An arginine projects from one of the helices of this target, an HPt domain-containing protein from Caulobacteraceae, and the antibody Fv studied here gathered several heavy-chain residues around it. Every structure and every change in binding that follows came from a computational prediction, and none was measured.

The target sequence: MGNDPLAPLRARFTQRCVDDVATLRSLLNQDPVVRREPLRMLAHRLSGIAGSFGHTSLSTLAGDIDYDLTQDQLVTDEKLSELVTALELIIREVRGSGPTGS

The starting Fv: VH: EVQLVESGGGLVQPGGSLRLSCAASGFTLSDYYMHWVRQAPGKGLEWVAYIWPESGLTSYADSVKGRFTISADTSKNTAYLQMNSLRAEDTAVYYCARDNDLPSPILTLGYWGQGTLVTVSS VL: DIQMTQSPSSLSASVGDRVTITCRASQSISSFLAWYQQKPGKAPKLLIYSASSLQSGVPSRFSGSGSGTDFTLTISSLQPEDFATYYCQQTLFSQLTFGQGTKVEIK

In silico complex, binder last:
Amino acid sequence: MGNDPLAPLRARFTQRCVDDVATLRSLLNQDPVVRREPLRMLAHRLSGIAGSFGHTSLSTLAGDIDYDLTQDQLVTDEKLSELVTALELIIREVRGSGPTGS
Amino acid sequence: EVQLVESGGGLVQPGGSLRLSCAASGFTLSDYYMHWVRQAPGKGLEWVAYIWPESGLTSYADSVKGRFTISADTSKNTAYLQMNSLRAEDTAVYYCARDNDLPSPILTLGYWGQGTLVTVSS
Amino acid sequence: DIQMTQSPSSLSASVGDRVTITCRASQSISSFLAWYQQKPGKAPKLLIYSASSLQSGVPSRFSGSGSGTDFTLTISSLQPEDFATYYCQQTLFSQLTFGQGTKVEIK
């Protein structure tokens, strides 16, 4: 609760990132065809919300995945793991940040 | 300073159980992936399991699934490996490890304990 | 599981030699590859992450290269403290896997 009106939304976004890492690592264990729709929905939502919080790299990566799936392209485990890493970096910045905080 | 100290190794008979501990200091355990990696005498490294306590996410090597359970007690800043139904091939030095600092990928093992020996023998 | 295959299994070299160790993944892992050094009786030590990024405190004579399936660790001028066993590890998939190791011995 501070003077930052976006603090509650940032906290919710960070918690969503934790949940998304768990979901994505589960999807990495699934057949690329089976995981298409859950992955597309997650990537679509994440692309929009990440951009709103200034996480441009994450928004672009999620958007590329969403777009590829809309074009009937399969998304590789390699690309999914890049998305997972991007989320983990954001979470780690919040948990392990120094004086600047995120 | 990050430190990891394993304990709980020893001699156990086949079919027995053992619980390993990894006491962590210098960081908050729940924020990091914690791993167990083992090395049989004269052999290479074999990853065993990880846990990310904040999310509850775990993963196991196929060789230990159903027999080993990784867990964490964040109030004690300690990770555990519960090993059941032990076999001779489980004989190894068991290391705990923590993921590396940014900017490296998370599943890179930057910090290691000294290891604890588990011997499974009649 | 992803199989990680190192070559050679062992090699003999002299101080000052250029040493090259290769690692091949059974499927593409992009640049999600780490290299470790292990001396007898000691825990492994991280040398390289992301295929080519040098870990802090590691001498610049160590370098890594590659992406996709084929990776190389190079020691440009071998020093006495570099006689050890080296492991590659894929960091992409949730079930981590190491190569079988490469032992670098004194010639």
């Amino acid at each position: 609760m501070g003077n930052d009106p976006l603090a509650p939304l940032r906290a919710r976004f960070t918690q969503r990132c934790v949940d998304d890492v768990a979901t994505l690592r589960s999807l990495l264990n699934q057949d690329p065809v089976v995981r298409r729709e859950p992955l597309r929905m997650l990537a679509h939502r994440l692309s929009g919300i990440a951009g709103s919080f200034g996480h441009t790299s994450l928004s672009t990566l999620a958007g590329d995945i969403d777009y590829d799936l809309t074009q009937d392209q399969l998304v590789t485990d390699e690309k999914l793991s890049e998305l997972v890493t991007a989320l983990e970096l954001i979470i780690r910045e919040v948990r392990g940040s120094g004086p600047t905080g995120s | 300073e990050v430190q990891l100290v394993e304990s709980g190794g020893g001699l156990v008979q086949p079919g027995g159980s053992l619980r390993l501990s990894c006491a962590a200091s210098g960081f908050t355990l729940s924020d990091y992936y914690m791993h167990w990696v083992r090395q049989a005498p004269g052999k290479g490294l074999e990853w065993v399991a990880y846990i990310w306590p904040e999310s509850g996410l775990t993963s196991y090597a196929d060789s230990v699934k159903g027999r080993f359970t990784i867990s964490a007690d964040t109030s004690k800043n300690t990770a555990y490996l519960q090993m059941n139904s032990l076999r001779a091939e489980d004989t190894a030095v068991y290391y705990c490890a923590r993921d590396n600092d940014l900017p490296s990928p998370i599943l890179t093992l930057g910090y290691w304990g000294q290891g604890t020996l588990v011997t499974v023998s009649s | 599981d992803i199989q990680m295959t190192q070559s050679p299994s062992s090699l003999s070299a002299s101080v000052g030699d250029r040493v090259t160790i290769t690692c091949r993944a059974s499927q593409s892992i992009s640049s999600f590859l780490a290299w470790y050094q292990q001396k007898p009786g000691k825990a492994p030590k991280l040398l390289i992450y992301s295929a080519s990024s040098l870990q802090s405190g590691v001498p610049s004579r160590f370098s890594g290269s590659g992406s996709g399936t084929d990776f190389t660790l190079t020691i440009s001028s071998l020093q006495p403290e570099d006689f050890a066993t080296y492991y590659c590890q894929q960091t992409l998939f949730s079930q981590l896997t190491f190569g079988q190791g490469t032992k670098v011995e004194i010639k």

Residues are numbered sequentially along each chain, without an antibody numbering scheme, and the antibody's are marked heavy or light. The arginine was target R92, which formed a salt bridge with heavy D99 and lay against heavy Y32, L102 and I106. Nearby, heavy Y33 hydrogen bonded to target R25 and E88, and heavy W52 covered target V18, V21 and I91. The light chain met a more acidic stretch, made of target D77, E78, S81 and E82. Each mutant was built on the working design, the best one up to that point, and compared with it.

Heavy I106->V shortened a CDR-H3 residue that rested on target E88 and R92. For this variant, predicted affinity rose relative to the starting Fv. The valine stayed against E88 and no longer reached R92. A lost contact does not explain a gain, though a side chain shorter by one carbon may have let the loop settle more comfortably on the helix. The mutant became the working design.

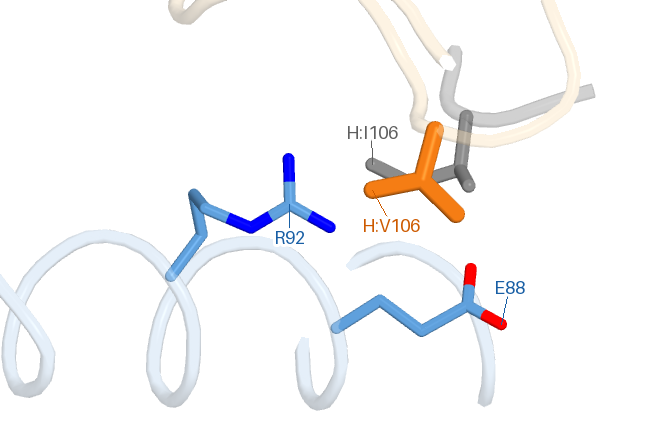
Heavy I106->V beside target E88 and R92, with the old side chain in gray, the new one in orange and the target's residues in blue. Only one of the repeated predictions is pictured each time, with dashes for its possible hydrogen bonds; the discussion ignores those that don't recur across predictions.

Light L92->H replaced a CDR-L3 leucine that lay against target E78 and S81 and hydrogen bonded to S81 through its backbone. The mutant was predicted to be a much weaker binder. The histidine kept those contacts and added hydrogen bonds to S81 and the backbone of E78, so the contacts alone do not account for the loss. Perhaps the rigid, polar ring fitted less well than leucine, or its new bonds did not repay the cost of shedding water. The leucine stayed.

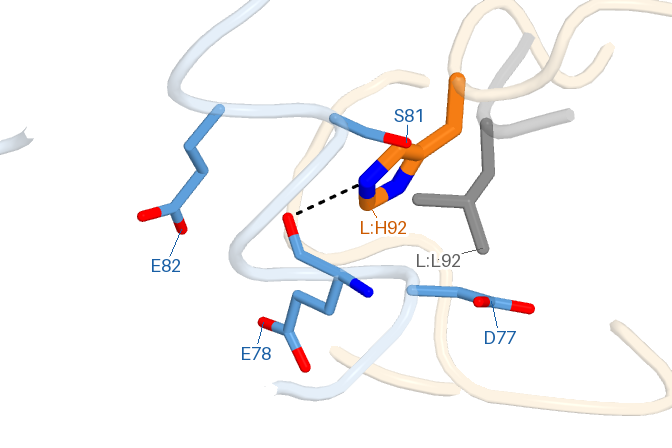
Light L92->H with target D77, E78, S81 and E82.

Heavy Y50->K changed a CDR-H2 tyrosine that only grazed target R25. Here the mutation sharply lowered predicted binding. The lysine found no stable partner on the target, while heavy L57 lost its contact with R25 and heavy D31 its packing on target R95. The tyrosine may have been supporting neighboring loop residues, and a positive charge near an arginine was probably unwelcome too. The working design was unchanged.

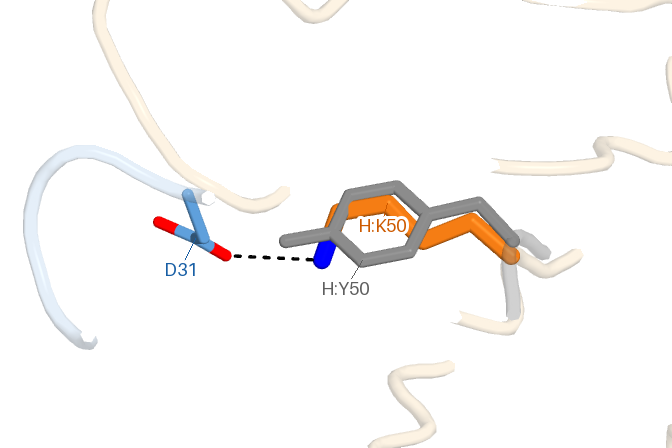
Heavy Y50->K near target D31, with the old binder laid onto the new pose.

Light F32->E put an acid in place of the CDR-L1 ring that leaned on target E82. With the glutamate in place, modelled binding fell. The new side chain made no lasting contact with the target. It had given up a broad packing surface and brought a negative charge toward target E78 and E82, which likely repelled it. The phenylalanine was retained.

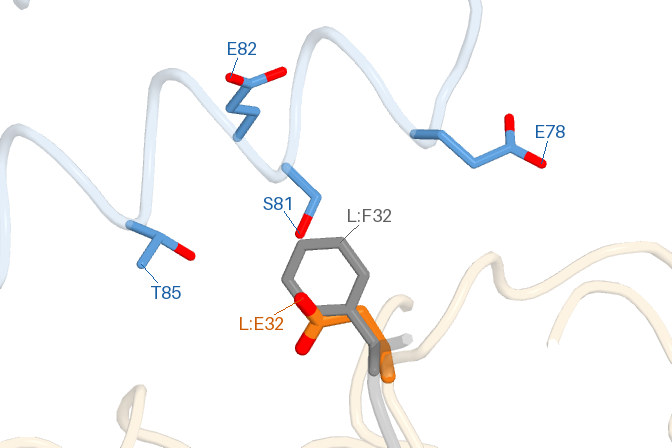
Light F32->E with target E78, S81, E82 and T85.

Heavy P105->Y altered a CDR-H3 proline that lightly brushed target T85 and L89. Predicted binding deteriorated severely. The model could not place this mutant on the target with confidence, so no new contacts could be read from it. Proline restricts the backbone and takes little room, and a large aromatic residue may have both loosened the loop and crowded the helix. The mutation was dropped.

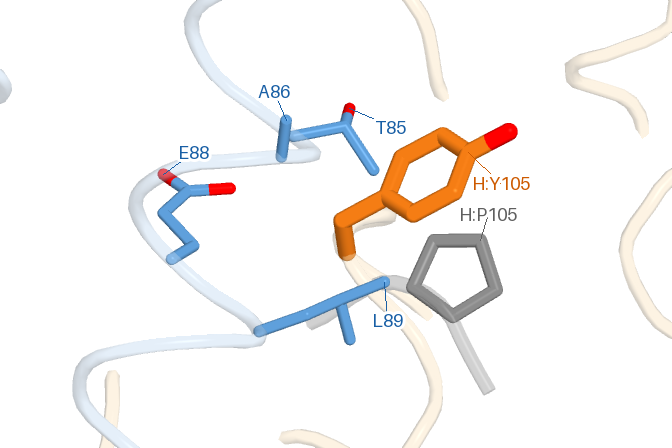
Heavy P105->Y with target T85, A86, E88 and L89, the variant laid onto the earlier design's pose.

Heavy P103->G exchanged another proline in that loop, one in marginal contact with target L89, for the most flexible amino acid. The model expected binding to fall steeply. Again it gave no reliable arrangement of the complex. Since the proline had touched so little, its likely contribution was to hold CDR-H3 in shape, including the neighboring heavy L102, which lay across target L89, R92 and E93. This proline also stayed.

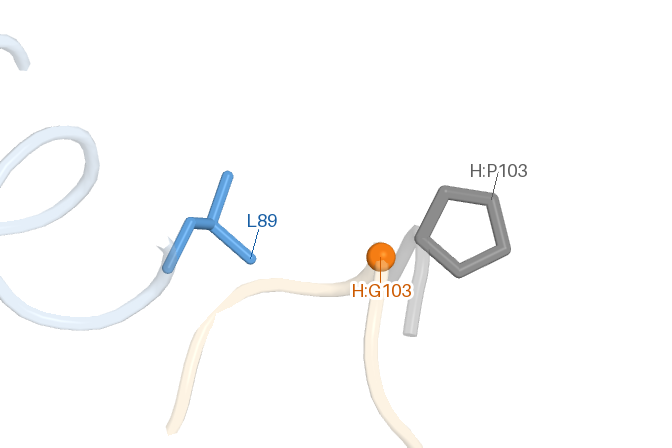
Heavy P103->G next to target L89.

Light F93->K replaced a CDR-L3 phenylalanine that sat against target D77. Predicted affinity rose over that of the working design. The lysine still packed on D77, now formed a salt bridge with it, and reached target L28, while light L92 also came into contact with D77. Lysine plausibly suited this spot because its hydrocarbon stem could lie against a leucine while its tip paired with the acid, which a phenyl ring could not do. The working design now carried heavy I106->V + light F93->K.

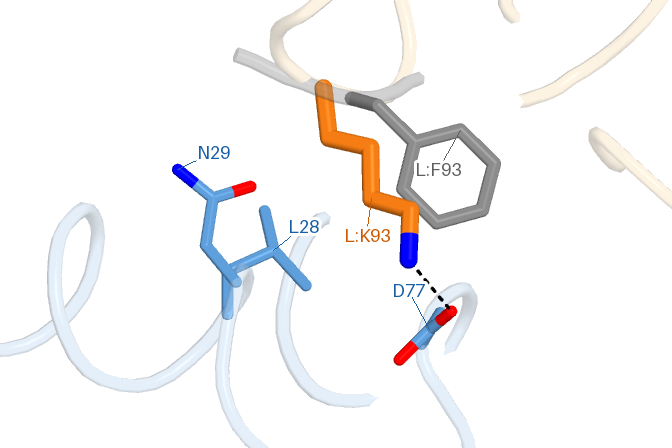
Light F93->K with target L28, N29 and D77.

Heavy Y33->K changed the CDR-H1 tyrosine that hydrogen bonded to target R25 and E88 and packed on E88. This variant was computed to be a far weaker binder. No trustworthy model of its complex emerged. Lysine might seem a natural partner for E88, but target R25 and R92 were also close. A neutral tyrosine, whose hydroxyl can both donate and accept hydrogen bonds, probably suited these mixed charges better. The mutation was not kept.

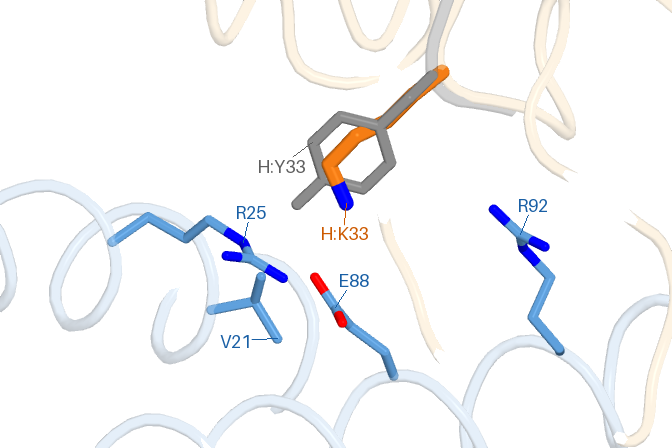
Heavy Y33->K with target V21, R25, E88 and R92, the variant laid onto the earlier design's pose.

Heavy D31->S removed a CDR-H1 charge that, in the working design, lay against target R95 and formed a salt bridge with it. Here predicted binding held roughly steady. The serine hydrogen bonded to the backbone of R95, its own backbone bonded to target R92, and heavy Y32 gained a hydrogen bond to the backbone of target S97. These bonds may have offset the lost ion pair, or the pair may have been worth little at the edge of the site. With no gain, the aspartate remained.

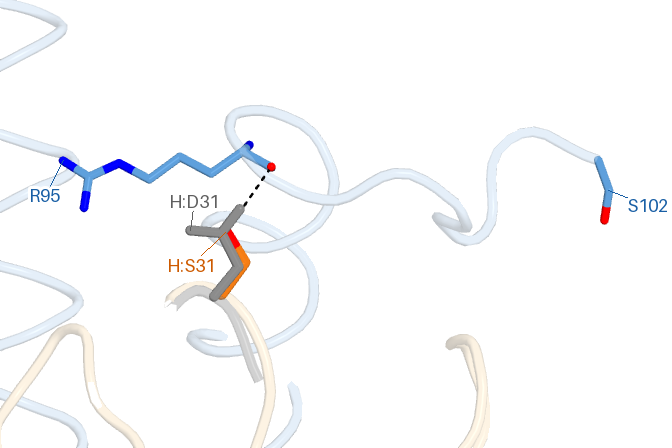
Heavy D31->S with target R95 and S102.

Heavy P105->F returned to the CDR-H3 proline that, at this stage, just skimmed target T85. With phenylalanine in place, predicted binding fell, although less drastically than it had with tyrosine. The ring packed on T85, and light F32 gained contact with target E82. Both aromatic replacements had now done worse, suggesting that proline's compact shape or backbone restraint mattered more than extra packing. The working design kept its proline.

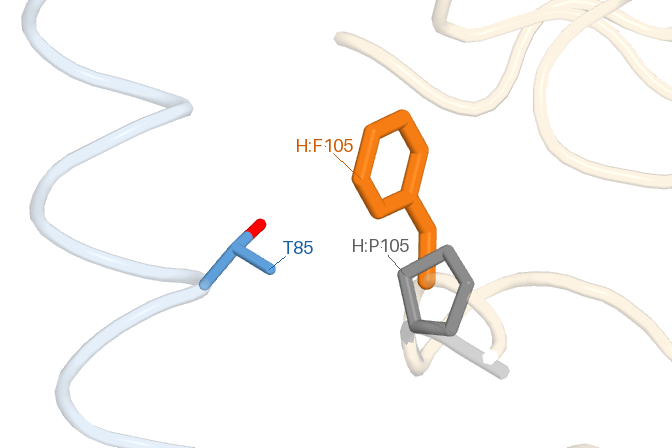
Heavy P105->F against target T85.

Light S94->N lengthened a CDR-L3 serine that hydrogen bonded to target N29. Binding after this mutation improved in the prediction. The asparagine kept a bond to N29, packed on target R25, and hydrogen bonded to both the side chain and the backbone of that arginine. An amide reaches farther than a hydroxyl and offers separate donor and acceptor groups, which probably let it span the two target residues. It joined heavy I106->V + light F93->K in the working design.

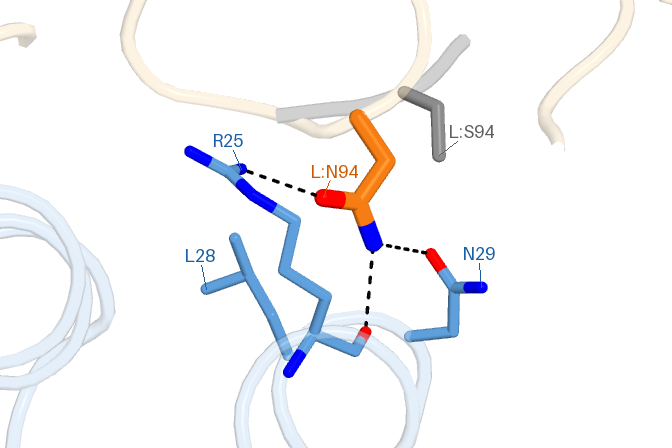
Light S94->N with target R25, L28 and N29.

Heavy S55->W put the largest side chain at a CDR-H2 position that had scarcely reached target V18. The model expected a large fall in binding. The tryptophan spread over target T14, Q15, V18 and I91, and light Q27 gained a hydrogen bond to target D77. However, heavy W52 lost V18, heavy Y33 lost its hydrogen bond to target R25, and heavy D31 no longer packed on target R95. The added bulk seems to have shifted the antibody and displaced more useful contacts, and the serine was kept.

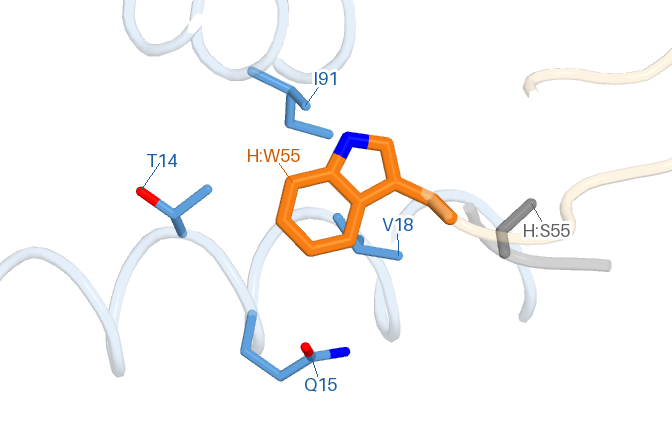
Heavy S55->W with target T14, Q15, V18 and I91.

Heavy Y32->H swapped the CDR-H1 ring resting on target R92 for a smaller one. Predicted affinity stayed about level with that of the working design. The histidine still packed on R92 and also hydrogen bonded to it. Either flat ring apparently served beside the arginine, and the extra bond brought no evident advantage. The tyrosine remained.

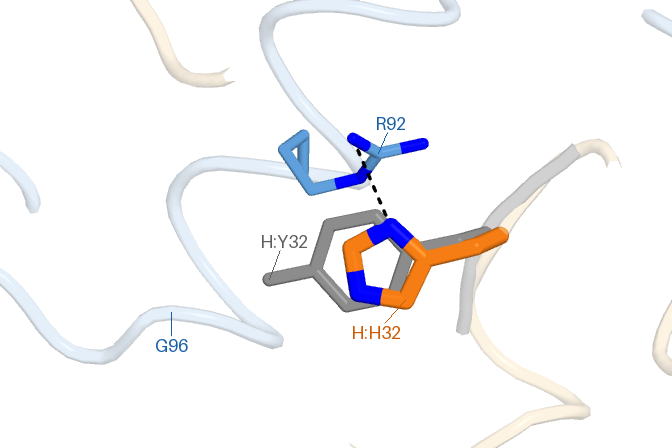
Heavy Y32->H with target R92 and G96.

Heavy V106->P revisited the CDR-H3 position that packed on target E88. The mutant was predicted to bind about as well as the working design. Proline kept the contact with E88, although heavy L102 lost target L89 and heavy L107 lost target R25. Valine and proline are both compact and nonpolar, which may be why both fared well where the longer isoleucine had stood. Valine was retained.

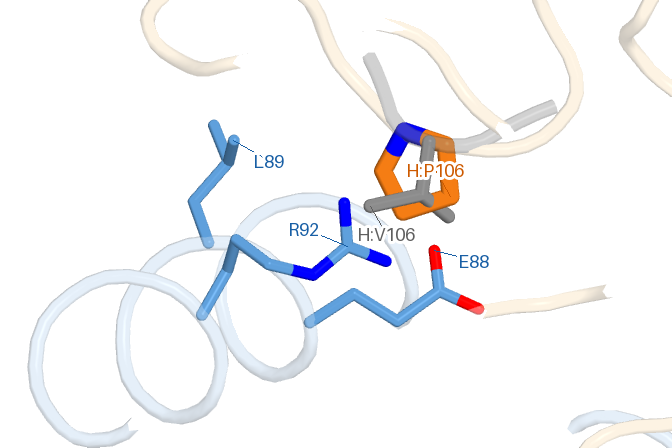
Heavy V106->P with target E88, L89 and R92.

Light N94->D turned the amide that bonded to target R25 and N29 into an acid of nearly the same shape. Here the mutation lowered modelled binding. The aspartate formed no salt bridge with R25 and kept only a faint contact with N29. Elsewhere, heavy Y33 gained packing on R25 and light K93 on target L28, while heavy L102 lost target E93. Serine and asparagine can each donate a hydrogen bond from the side chain, whereas charged aspartate cannot, so the loss of a donor was a likely cause. The asparagine stayed.

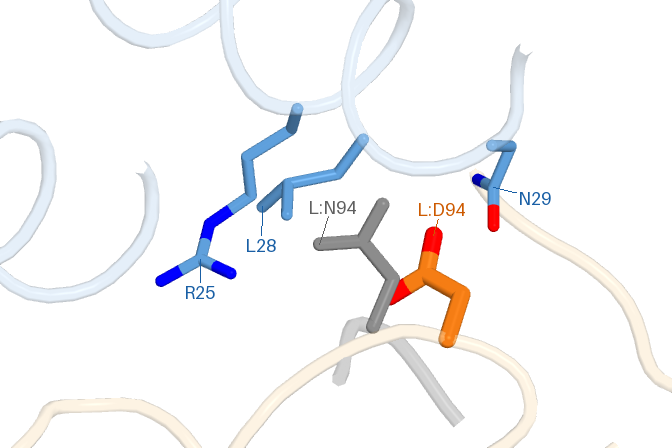
Light N94->D with target R25, L28 and N29.

Heavy N100->H changed a CDR-H3 residue at the very limit of contact with target R92. Predicted binding remained comparable. The histidine was just as peripheral, so there was probably little to gain or lose, and the mutation was not adopted.

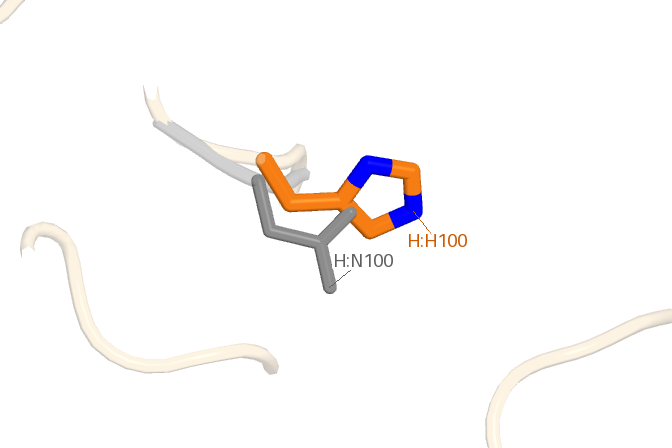
Heavy N100->H, with no target residue close enough to be drawn.

The best design overall was heavy I106->V + light F93->K + light S94->N. It was predicted to bind far better than the starting Fv, and its interface was modelled with confidence.

Its sequence: VH: EVQLVESGGGLVQPGGSLRLSCAASGFTLSDYYMHWVRQAPGKGLEWVAYIWPESGLTSYADSVKGRFTISADTSKNTAYLQMNSLRAEDTAVYYCARDNDLPSPVLTLGYWGQGTLVTVSS VL: DIQMTQSPSSLSASVGDRVTITCRASQSISSFLAWYQQKPGKAPKLLIYSASSLQSGVPSRFSGSGSGTDFTLTISSLQPEDFATYYCQQTLKNQLTFGQGTKVEIK

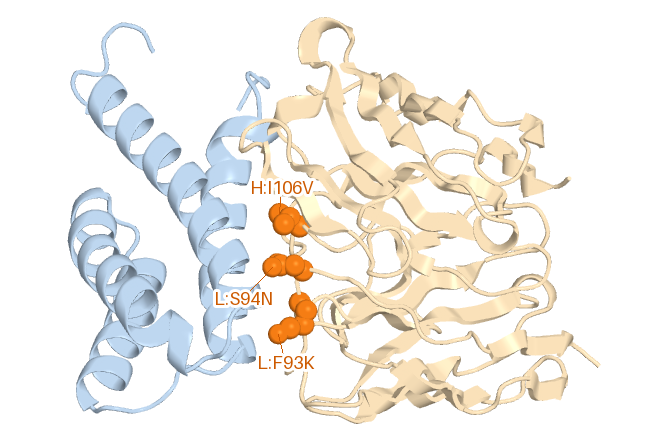
The whole final complex, with the target in pale blue, the binder in pale orange and the side chains that differ from the start as orange spheres.

The predictions favored a binder that surrounded target R92, with a flat ring at heavy 32, and that kept tyrosine at heavy 33 between target R25 and E88. Heavy D99 and L102 on R92, heavy E54 on target R95, and heavy W52 on the hydrophobic patch of target V18, V21 and I91 also carried the modelled interface, though none was mutated. In CDR-H3, the model preferred a compact nonpolar residue at heavy 106 against target E88, and prolines at heavy 103 and 105. On the light chain it favored phenylalanine at 32, leucine at 92, a long positive side chain at 93 for target D77, and a neutral amide at 94 for target R25 and N29. Heavy 31 and 100 each tolerated the polar replacement tried.

The changes to avoid, by these predictions, were lysine at heavy 33 or 50 near target R25, an acid at light 32 or 94, histidine at light 92, glycine at heavy 103, and large aromatics at heavy 55 or 105. The predicted gains came from refitting side chains that already touched the target, whereas residues that hardly touched it were often costly to replace.